Changing an antibody Fv against a Chitinophagaceae acyltransferase domain protein

A loop lysine, flanked by a histidine, a proline and two tyrosines, marks this site on the UDP-3-O-[3-hydroxymyristoyl] glucosamine N-acyltransferase non-repeat region domain-containing protein of a Chitinophagaceae bacterium. Nothing here is measured: structures and binding effects alike are computational predictions.

Target: MKFDKPVPLTEIAALINAELIGNTTAMATGLNEIHKVEHGDLVFVDHPKYYDTCIRSAASFIIINKQTDFPEEKALLITPDPFEAYQTLVRHFRPFMPSMKMISETSSAGEGMPRANE

Starting Fv: VH: EVQLQQSGAELVRAGSSVKMSCKASGYIFTNSDINWVKQRPGQGLEWIGYIIVEIDDTKYNEKFKGKTTLTVDKSSSTAYMQLRSLTSEDSAVYFCARDEFDDSGEEGNYWGQGTTLTVSS VL: DISMTQGTSSLSARLGDRVTISCRASQDVEEYVNWYQQKPDGTVSLLIYYASDLQSGVPSRFSGSGSGTDYSLTISTLEQEDIATYFCQQLGNFPLTFGGGTKLEIK

Co-folded model of the target and the binder:
């Protein structure tokens, strides 16, 4: 998903109540699954076994449940529930989304690793 | 139903290589990682590594780097583990185990039946 | 490597007993601990993930607890089908190490 305009990371962090560390003045240009990420994208991860994969990816910014080592040009958005934070951002920035109900009851959506419905 | 069907028992000579398979069904293969686990007779479980199917990304236990190669064939929903330079220490049951990438964790973990490897000198 | 130590390699209990199996990590694993059951026929299945979350389809007599370095699996009322070997695994740090196992027998 691409944003209509670049969004300040400080705005994104406020929307999801995340602690922002690293390249805090950067602008995000989108939000994607790990196999589709590109520079300027946010990705999410919530299990330590996938941290390194997400940190090494093309994604510039990582929504994560724990602080970990990362390259200085990237940023972490630290929150207890990265998946819920990611879904909050998808809802907030989706310009053509009709009224969606029931999607969250039995969602099998993936984590910042591959997601089934993105 | 999620199933992992592993290839049959192998009897091989020391110094050779073997490639065993783990065929997945009942779920979207690319939405998972495949772990491999070693169990020697009368011993516990030892994690070998995993492969993230969607992106072909691998992690290995350092102990098994150089011994093992993990691959996937997405078109056949099959994961493979190759073991090389076999010794008697490699005689074990080898399991594949699937973990699903999702935020809920509910349907996440299933194991194959195991493949018995016997290495003869 | 993080070692996982199960304090007892073998345990005997009676049907209906409350059974607790312990697992200690050599360092804090932040509740990234799974518990597995291996039946006598070799079949392995997940019981508990994230220290205390019950896997779908697992009977409610199984529960997990713990934090930091100390974790446990509890069977509230032991049943015949619970004869198995139980393994903990940490997933907080690579390699994803298992405990040595606890073989549970009915006396």
């Amino acid at each position: 998903m691409k944003f209509d305009k670049p969004v300040p990371l400080t705005e994104i962090a406020a929307l999801i109540n995340a602690e922002l560390i690293g390249n805090t003045t950067a602008m995000a240009t989108g939000l994607n699954e790990i196999h589709k990420v590109e520079h300027g994208d946010l990705v999410f991860v919530d299990h330590p076994k996938y941290y390194d994969t997400c940190i090494r990816s093309a994604a510039s910014f990582i929504i994560i449940n724990k602080q970990t080592d990362f390259p200085e040009e990237k940023a972490l958005l630290i929150t207890p529930d990265p998946f819920e934070a990611y879904q909050t951002l998808v809802r907030h920035f989706r310009p053509f989304m009709p009224s969606m109900k029931m999607i969250s009851e039995t969602s099998s959506a993936g984590e910042g690793m591959p997601r089934a419905n993105e | 139903e999620v199933q992992l069907q592993q290839s049959g028992a192998e009897l091989v000579r020391a110094g050779s290589s073997v490639k065993m398979s783990c065929k997945a069904s009942g779920y979207i293969f690319t939405n998972s990682d495949i772990n491999w686990v070693k169990q020697r007779p009368g011993q516990g479980l030892e994690w070998i590594g995993y492969i993230i199917v969607e992106i072909d990304d691998t992690k290995y236990n350092e102990k098994f780097k150089g011994k093992t190669t993990l691959t996937v064939d997405k078109s056949s929903s099959t994961a493979y583990m190759q073991l090389r330079s076999l010794t008697s220490e490699d005689s074990a049951v080898y399991f594949c185990a699937r973990d699903e990438f999702d935020d809920s964790g509910e349907e996440g973990n299933y194991w194959g039946q195991g493949t018995t490897l016997t290495v003869s000198s | 490597d993080i070692s996982m130590t199960q304090g007892t390699s073998s345990l005997s209990a009676r049907l209906g007993d409350r059974v607790t199996i312990s697992c200690r990590a050599s360092q804090d694993v932040e509740e990234y601990v799974n518990w597995y059951q291996q039946k006598p026929d070799g079949t392995v299945s997940l019981l508990i993930y994230y220290a205390s979350d019950l896997q779908s389809g697992v009977p409610s007599r199984f529960s997990g607890s713990g934090s930091g370095t100390d974790y446990s699996l509890t069977i509230s009322t032991l049943e015949q089908e619970d004869i198995a070997t139980y393994f903990c695994q940490q997933l907080g740090n690579f390699p994803l190490t298992f405990g040595g196992g606890t073989k549970l027998e009915i006396k």

The prefixes H: and L: mark the binder's heavy and light chains, each numbered sequentially rather than by an antibody scheme; unprefixed residues are the target's. At the start, the lysine, K49, forms salt bridges with H:D33 and H:D99. A script picks each round's changes and applies them to the current lead, and they carry forward only if the variant beats it.

Round 1. Q: Would you expect H:N31D, H:F101L, L:L91R and L:F94N to help this binder engage the target? A: No, they should hinder engagement. The arginine trades contact with H47 for a place near K49, where like charges probably repel. L:N94 only grazes the lysine that the phenylalanine lay against, and H:L101 keeps Y50 but loses M113 and P114. Position H:31 makes no lasting contact either way.

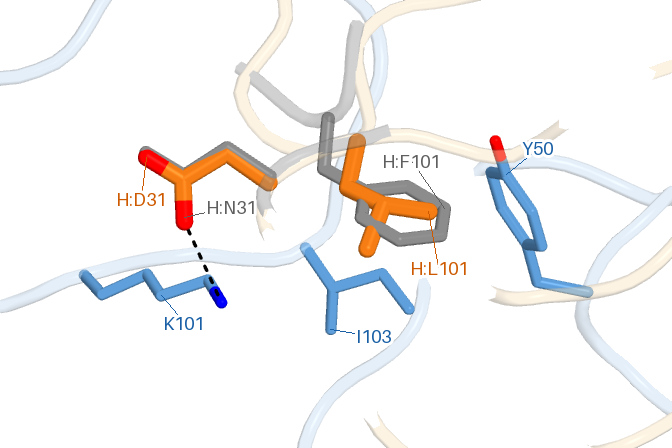
H:F101L and H:N31D with target Y50, K101 and I103, showing old side chains in gray, new ones in orange and target residues in blue. Only one of the repeated predictions is pictured each time, with dashes for its possible hydrogen bonds; some don't hold up in repeat predictions, and the text doesn't count them.

Round 2. Q: Do H:E54A and H:E100N tend to improve or spoil predicted binding? A: They seem to do neither. Alanine at H:54, in CDR-H2, still touches H35 but cannot make the glutamate's hydrogen bond, suggesting that bond matters little. Neither residue at H:100 engages the target.

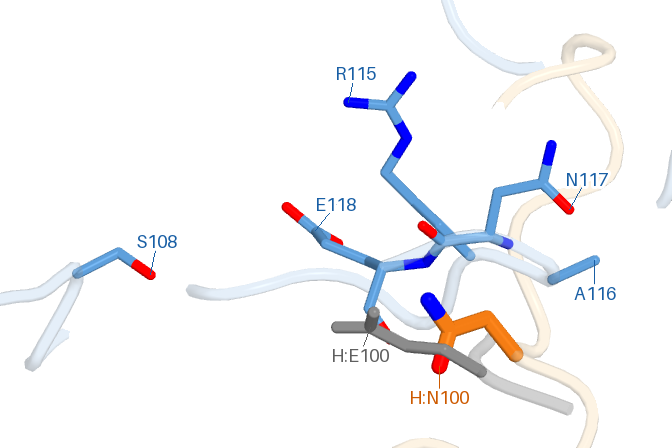
H:E100N with target S108, R115, A116 and N117.

Round 3. Q: In which direction do H:K59H and H:D103M shift affinity? A: Neither; predicted affinity is about the same. Histidine replaces a salt bridge to D52, and an awkward closeness to positive R56, with hydrogen bonds to both. In CDR-H3, methionine rests against F83, which the aspartate only brushed, and its backbone bonds to R115. H:D33 stops leaning on Y50, so gains and losses may cancel.

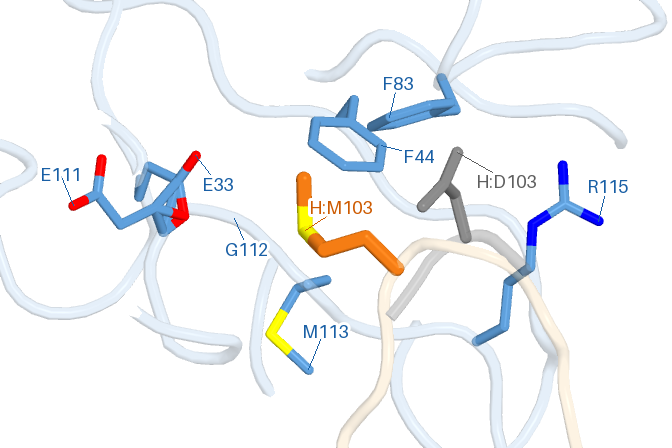
H:D103M with target E33, F44, F83 and R115.

Round 4. Q: In the computational model, do H:D33N and L:Y32F tighten or loosen the complex? A: They loosen it greatly, leaving no reliable placement for the binder. Asparagine lacks the charge that pairs H:D33, in CDR-H1, with K49. Phenylalanine lacks the hydroxyl with which L:Y32, in CDR-L1, can bond to N65. Either loss could be responsible.

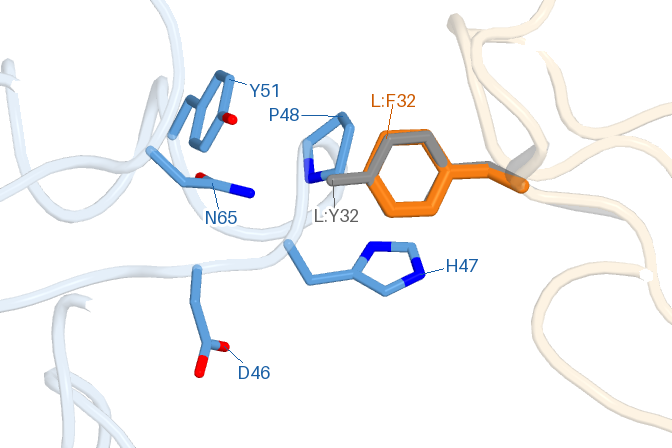
L:Y32F, overlaid on the earlier pose, with target D46, H47, P48 and N65.

Round 5. Q: How would L:L91F and L:F94E change the interaction? A: They are predicted to weaken it severely. In the lead, these CDR-L3 residues lie against H47 and K49 respectively; the variant cannot be placed with confidence. A ring may crowd position L:91, and glutamate at L:94, although opposite in charge to K49, gives up a broad surface for the lysine's carbon chain.

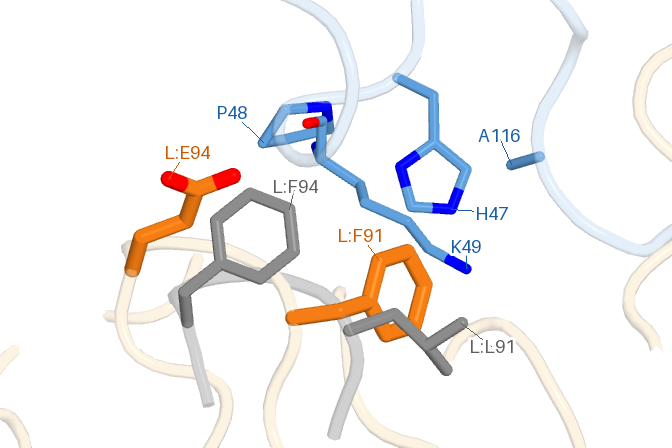
L:L91F and L:F94E with target H47, P48 and K49.

Round 6. Q: Does binding rise after H:I55F, H:D103S, H:G105K and L:G92N? A: Yes, predicted binding rises, and all four pass into the current lead. Where isoleucine touched H35, H:F55 meets I34 and T53. The binder resettles, bringing H:F101 against I34 and H:E106 into a salt bridge with K49. H:S103 and H:K105 make no lasting contact, and L:92 still just skims P48. Better burial of hydrophobic I34 is a plausible cause, though no change is tested alone.

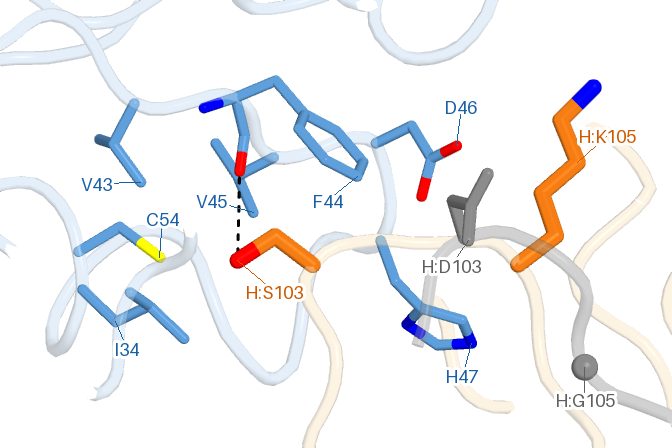
H:D103S and H:G105K with target I34, F44, D46 and H47.

Round 7. Q: Would you expect H:D33E and H:S103D to help engagement? A: No, modelled engagement seems unaffected. In this lead, H:D33 holds Y50 but no longer pairs with K49; the longer glutamate reaches both. H:103 stays clear of the target, while H:S104 gains a hydrogen bond to D46 and H:Y50 loses its side-on contact with K49. Either acid appears acceptable at H:33.

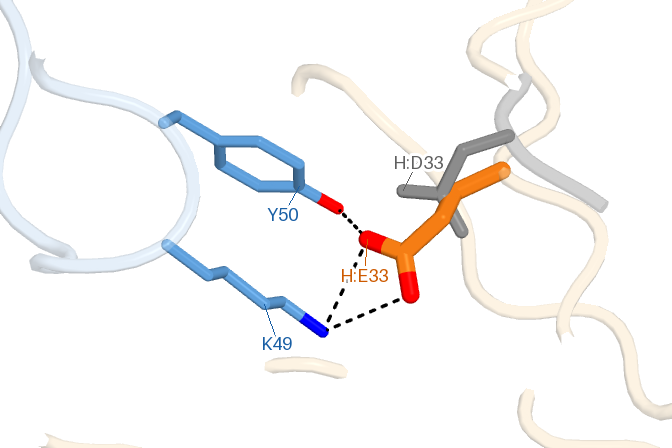
H:D33E with target K49 and Y50.

Round 8. Q: Do H:D33Y and H:D57E tend to improve or spoil predicted binding? A: They tend to spoil it badly, and no dependable complex emerges. Tyrosine puts a bulky, neutral ring where a small acid bonded to Y50. Glutamate keeps the charge of H:D57, but its extra length may upset the bonds to T53 and R56. As in round 4, losing the acid at H:33 is a suspect.

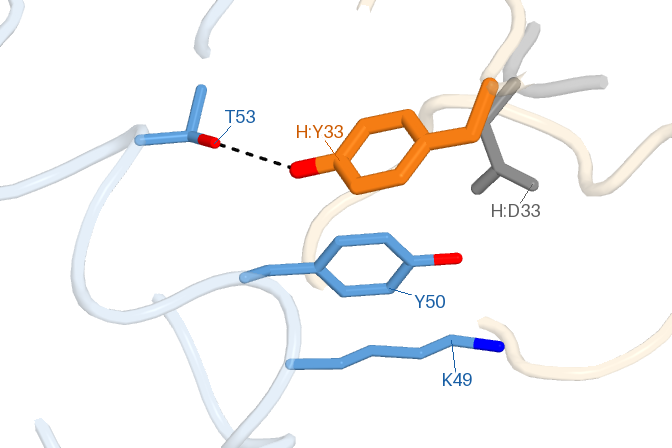
H:D33Y with target K49, Y50 and T53.

Round 9. Q: In which direction do H:Y50P and L:Y32F shift affinity? A: Sharply downward, by prediction, with the binder's position left uncertain. H:Y50 lies along K49 and hydrogen-bonds to its backbone; proline offers no donor and may distort the start of CDR-H2. L:Y32 here bonds to both N65 and the D46 backbone, which a phenylalanine side chain cannot do.

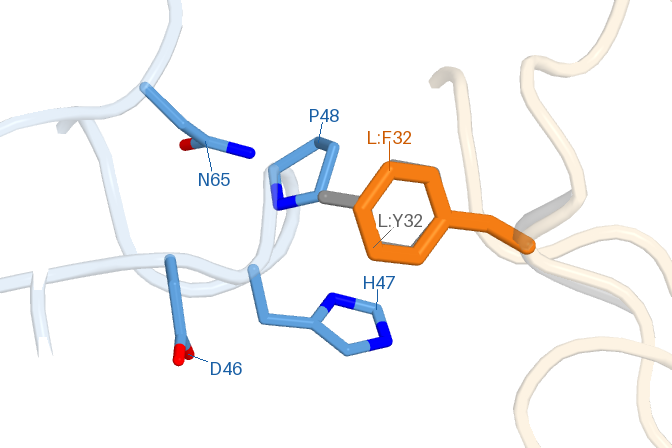
L:Y32F, overlaid on the earlier pose, with target D46, H47, P48 and N65.

Round 10. Q: In the model, do H:E106K and L:L91E tighten or loosen the complex? A: They tighten it, and both join the current lead. Leucine at L:91 merely touched H47; glutamate keeps that contact, adds a hydrogen bond to it and forms a salt bridge with K49. H:106 goes the other way, from a salt bridge with K49 to a like charge beside it. The glutamate is the likelier source of the gain, consistent with the poorer variants carrying arginine or phenylalanine there.

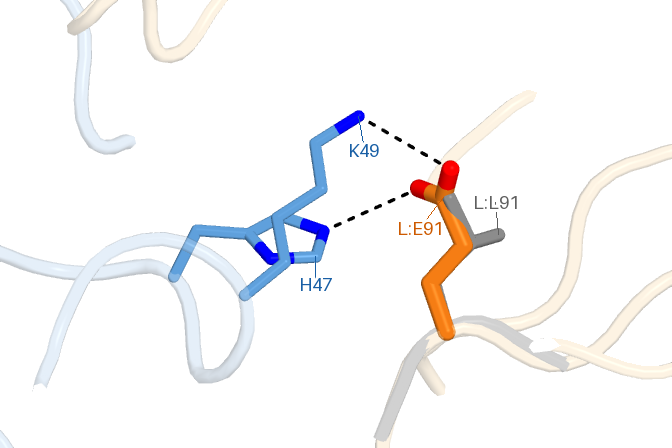
L:L91E with target H47 and K49.

Round 11. Q: How would H:S103E and L:Y50F change the interaction? A: They likely wouldn't change its predicted strength. Glutamate reaches F44, whereas serine only brushed R115, and L:50 in CDR-L2 stays off the target. As the binder adjusts, H:K106 moves away from K49 but H:D57 nears D52, perhaps exchanging one repulsion for another.

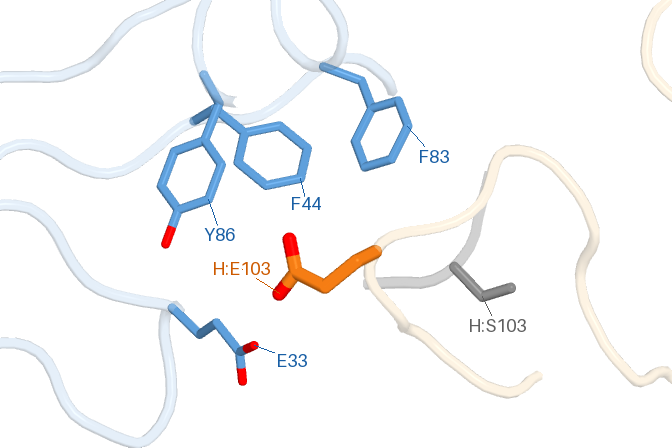
H:S103E with target E33, F44, F83 and Y86.

Round 12. Q: Does binding rise after H:D102I and H:S104Y? A: No, predicted binding stays flat. Both CDR-H3 positions previously just grazed the target. Now isoleucine nestles against I34, V45 and C54, while tyrosine lies against D46 and H47 and bonds to D46 through its backbone. These contacts do not explain the lack of gain.

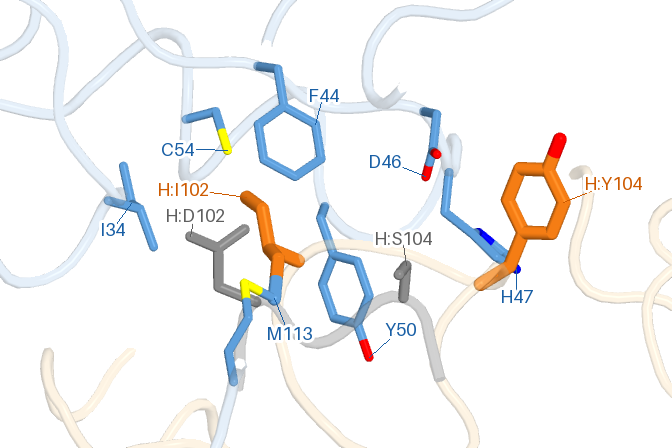
H:D102I and H:S104Y with target I34, D46, H47 and C54.

Round 13. Q: Would you expect L:E30R, L:Y32F, L:S52G and L:D53G to help engagement? A: No, they should hinder it. Arginine gains a hydrogen bond to Y51 but turns the salt bridge with K66 into a meeting of positive charges. L:F32 still covers H47 and P48, without the tyrosine's bonds to D46 and N65. Positions L:52 and L:53 are out of contact before and after, so the CDR-L1 changes are the likelier cause.

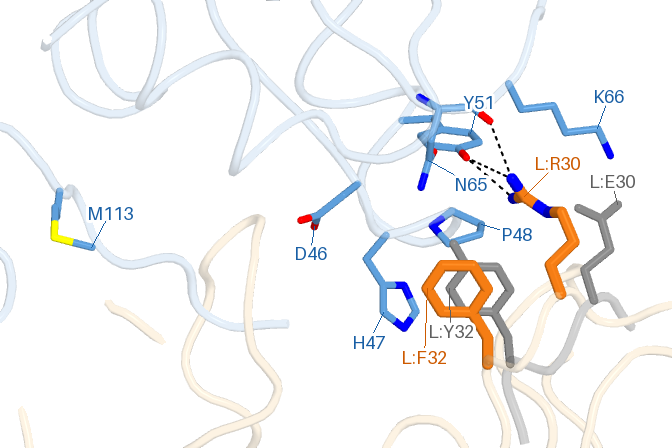
L:Y32F and L:E30R with target D46, Y51, N65 and K66.

Round 14. Q: Do H:N31D and H:F101I tend to improve or spoil predicted binding? A: They tend to improve it, and the current lead takes both. H:D31 hydrogen-bonds to H35, which the asparagine did not engage, and H:I101 keeps the phenylalanine's hydrophobic contacts with I34 and Y50. The binder shifts, so H:N35 bonds to K49, H:D102 approaches like-charged E33 and H:D57 lets go of T53. H:D31 made no lasting contact in round 1, so its role probably depends on its surroundings.

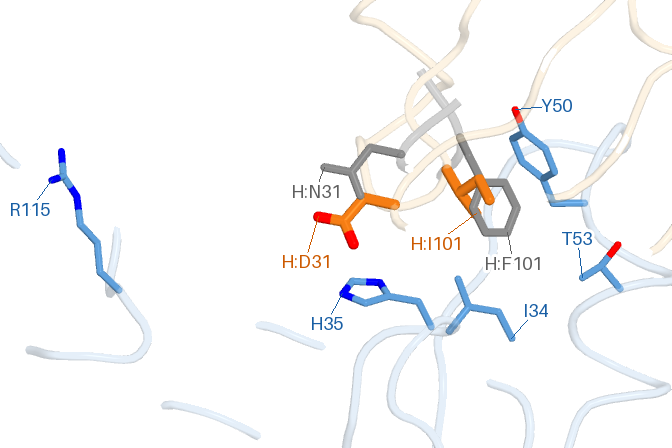
H:F101I and H:N31D with target I34, H35 and Y50.

Round 15. Q: In which direction do L:Q55H and L:L96F shift affinity? A: Downward; predicted affinity drops. L:55 is off the interface in both forms, and L:F96 touches K49 as the leucine did. However, H:N35 loses its bond to K49, H:D102 loses one to the I34 backbone, and H:D31 sits less snugly against H35. The larger ring may be nudging the heavy chain out of place.

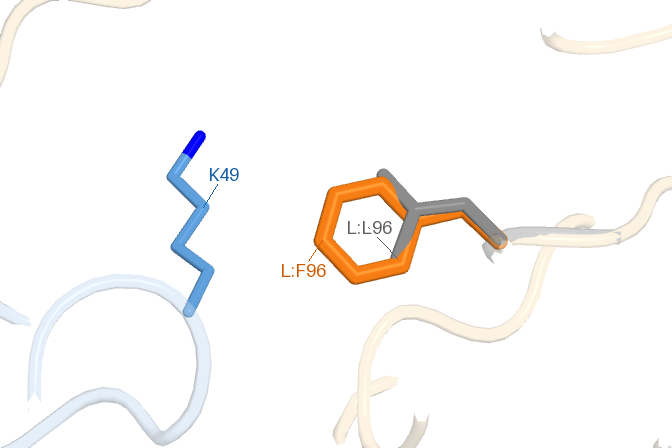
L:L96F with target K49.

Round 16. Q: In the model, do H:S103Y, H:S104G, L:Y32F and L:N92T tighten or loosen the complex? A: They loosen it considerably. H:Y103 gains contacts with I34, F44 and Y50, but H:G104 loses the serine's contact with F83 while bonding to D46 through its backbone. L:F32 again lacks the bonds to D46 and N65, and L:92 still skims P48. The binder moves, separating H:D31 from H35 and breaking the bond from H:N35 to K49. Every variant with L:Y32F fares worse, which implicates the hydroxyl, though the change never comes alone.

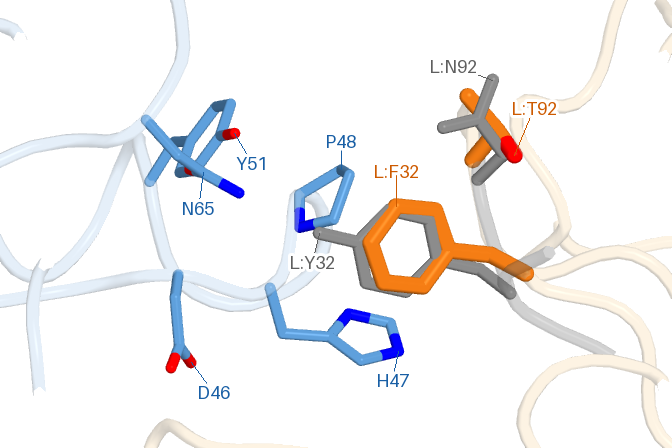
L:Y32F and L:N92T with target D46, H47, P48 and N65.

The best design is the lead from round 14, predicted to bind far better than the start, with a confidently modelled interface. It carries H:N31D, H:I55F, H:F101I, H:D103S, H:G105K, H:E106K, L:L91E and L:G92N.

Final Fv: VH: EVQLQQSGAELVRAGSSVKMSCKASGYIFTDSDINWVKQRPGQGLEWIGYIIVEFDDTKYNEKFKGKTTLTVDKSSSTAYMQLRSLTSEDSAVYFCARDEIDSSKKEGNYWGQGTTLTVSS VL: DISMTQGTSSLSARLGDRVTISCRASQDVEEYVNWYQQKPDGTVSLLIYYASDLQSGVPSRFSGSGSGTDYSLTISTLEQEDIATYFCQQENNFPLTFGGGTKLEIK

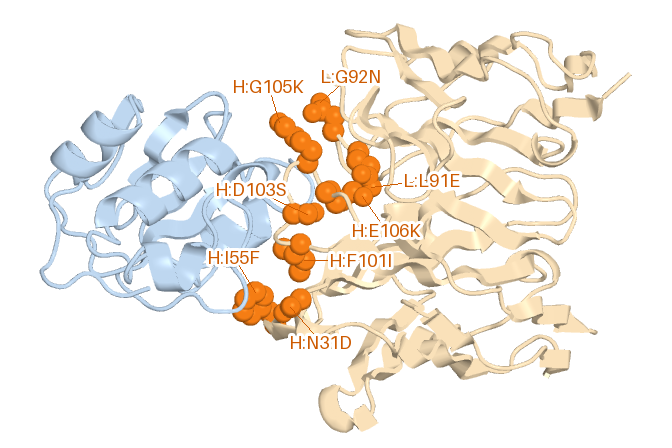
The final complex, with the target in pale blue, the binder in pale orange and side chains that differ from the start as orange spheres.

The predictions favor surrounding K49 with acids at H:33, H:99 and L:91, hydrogen bonds from H:N35 and H:Y50, and the nonpolar surfaces of L:F94 and L:L96. They also favor tyrosine at L:32, covering H47 and P48 while bonding to D46 and N65. Hydrophobic side chains at H:55 and H:101 suit the patch around I34, and acids at H:31, H:57 and L:30 meet H35, R56 and K66 respectively.

Extra contacts from H:102 to H:104 bring no predicted gain in the combinations tried. The changes to avoid, all judged in combination, are removing the acid at H:33 or the hydroxyl at L:32, putting proline at H:50 or arginine at L:30 or L:91, adding a ring at L:91 or L:96, and making L:94 polar.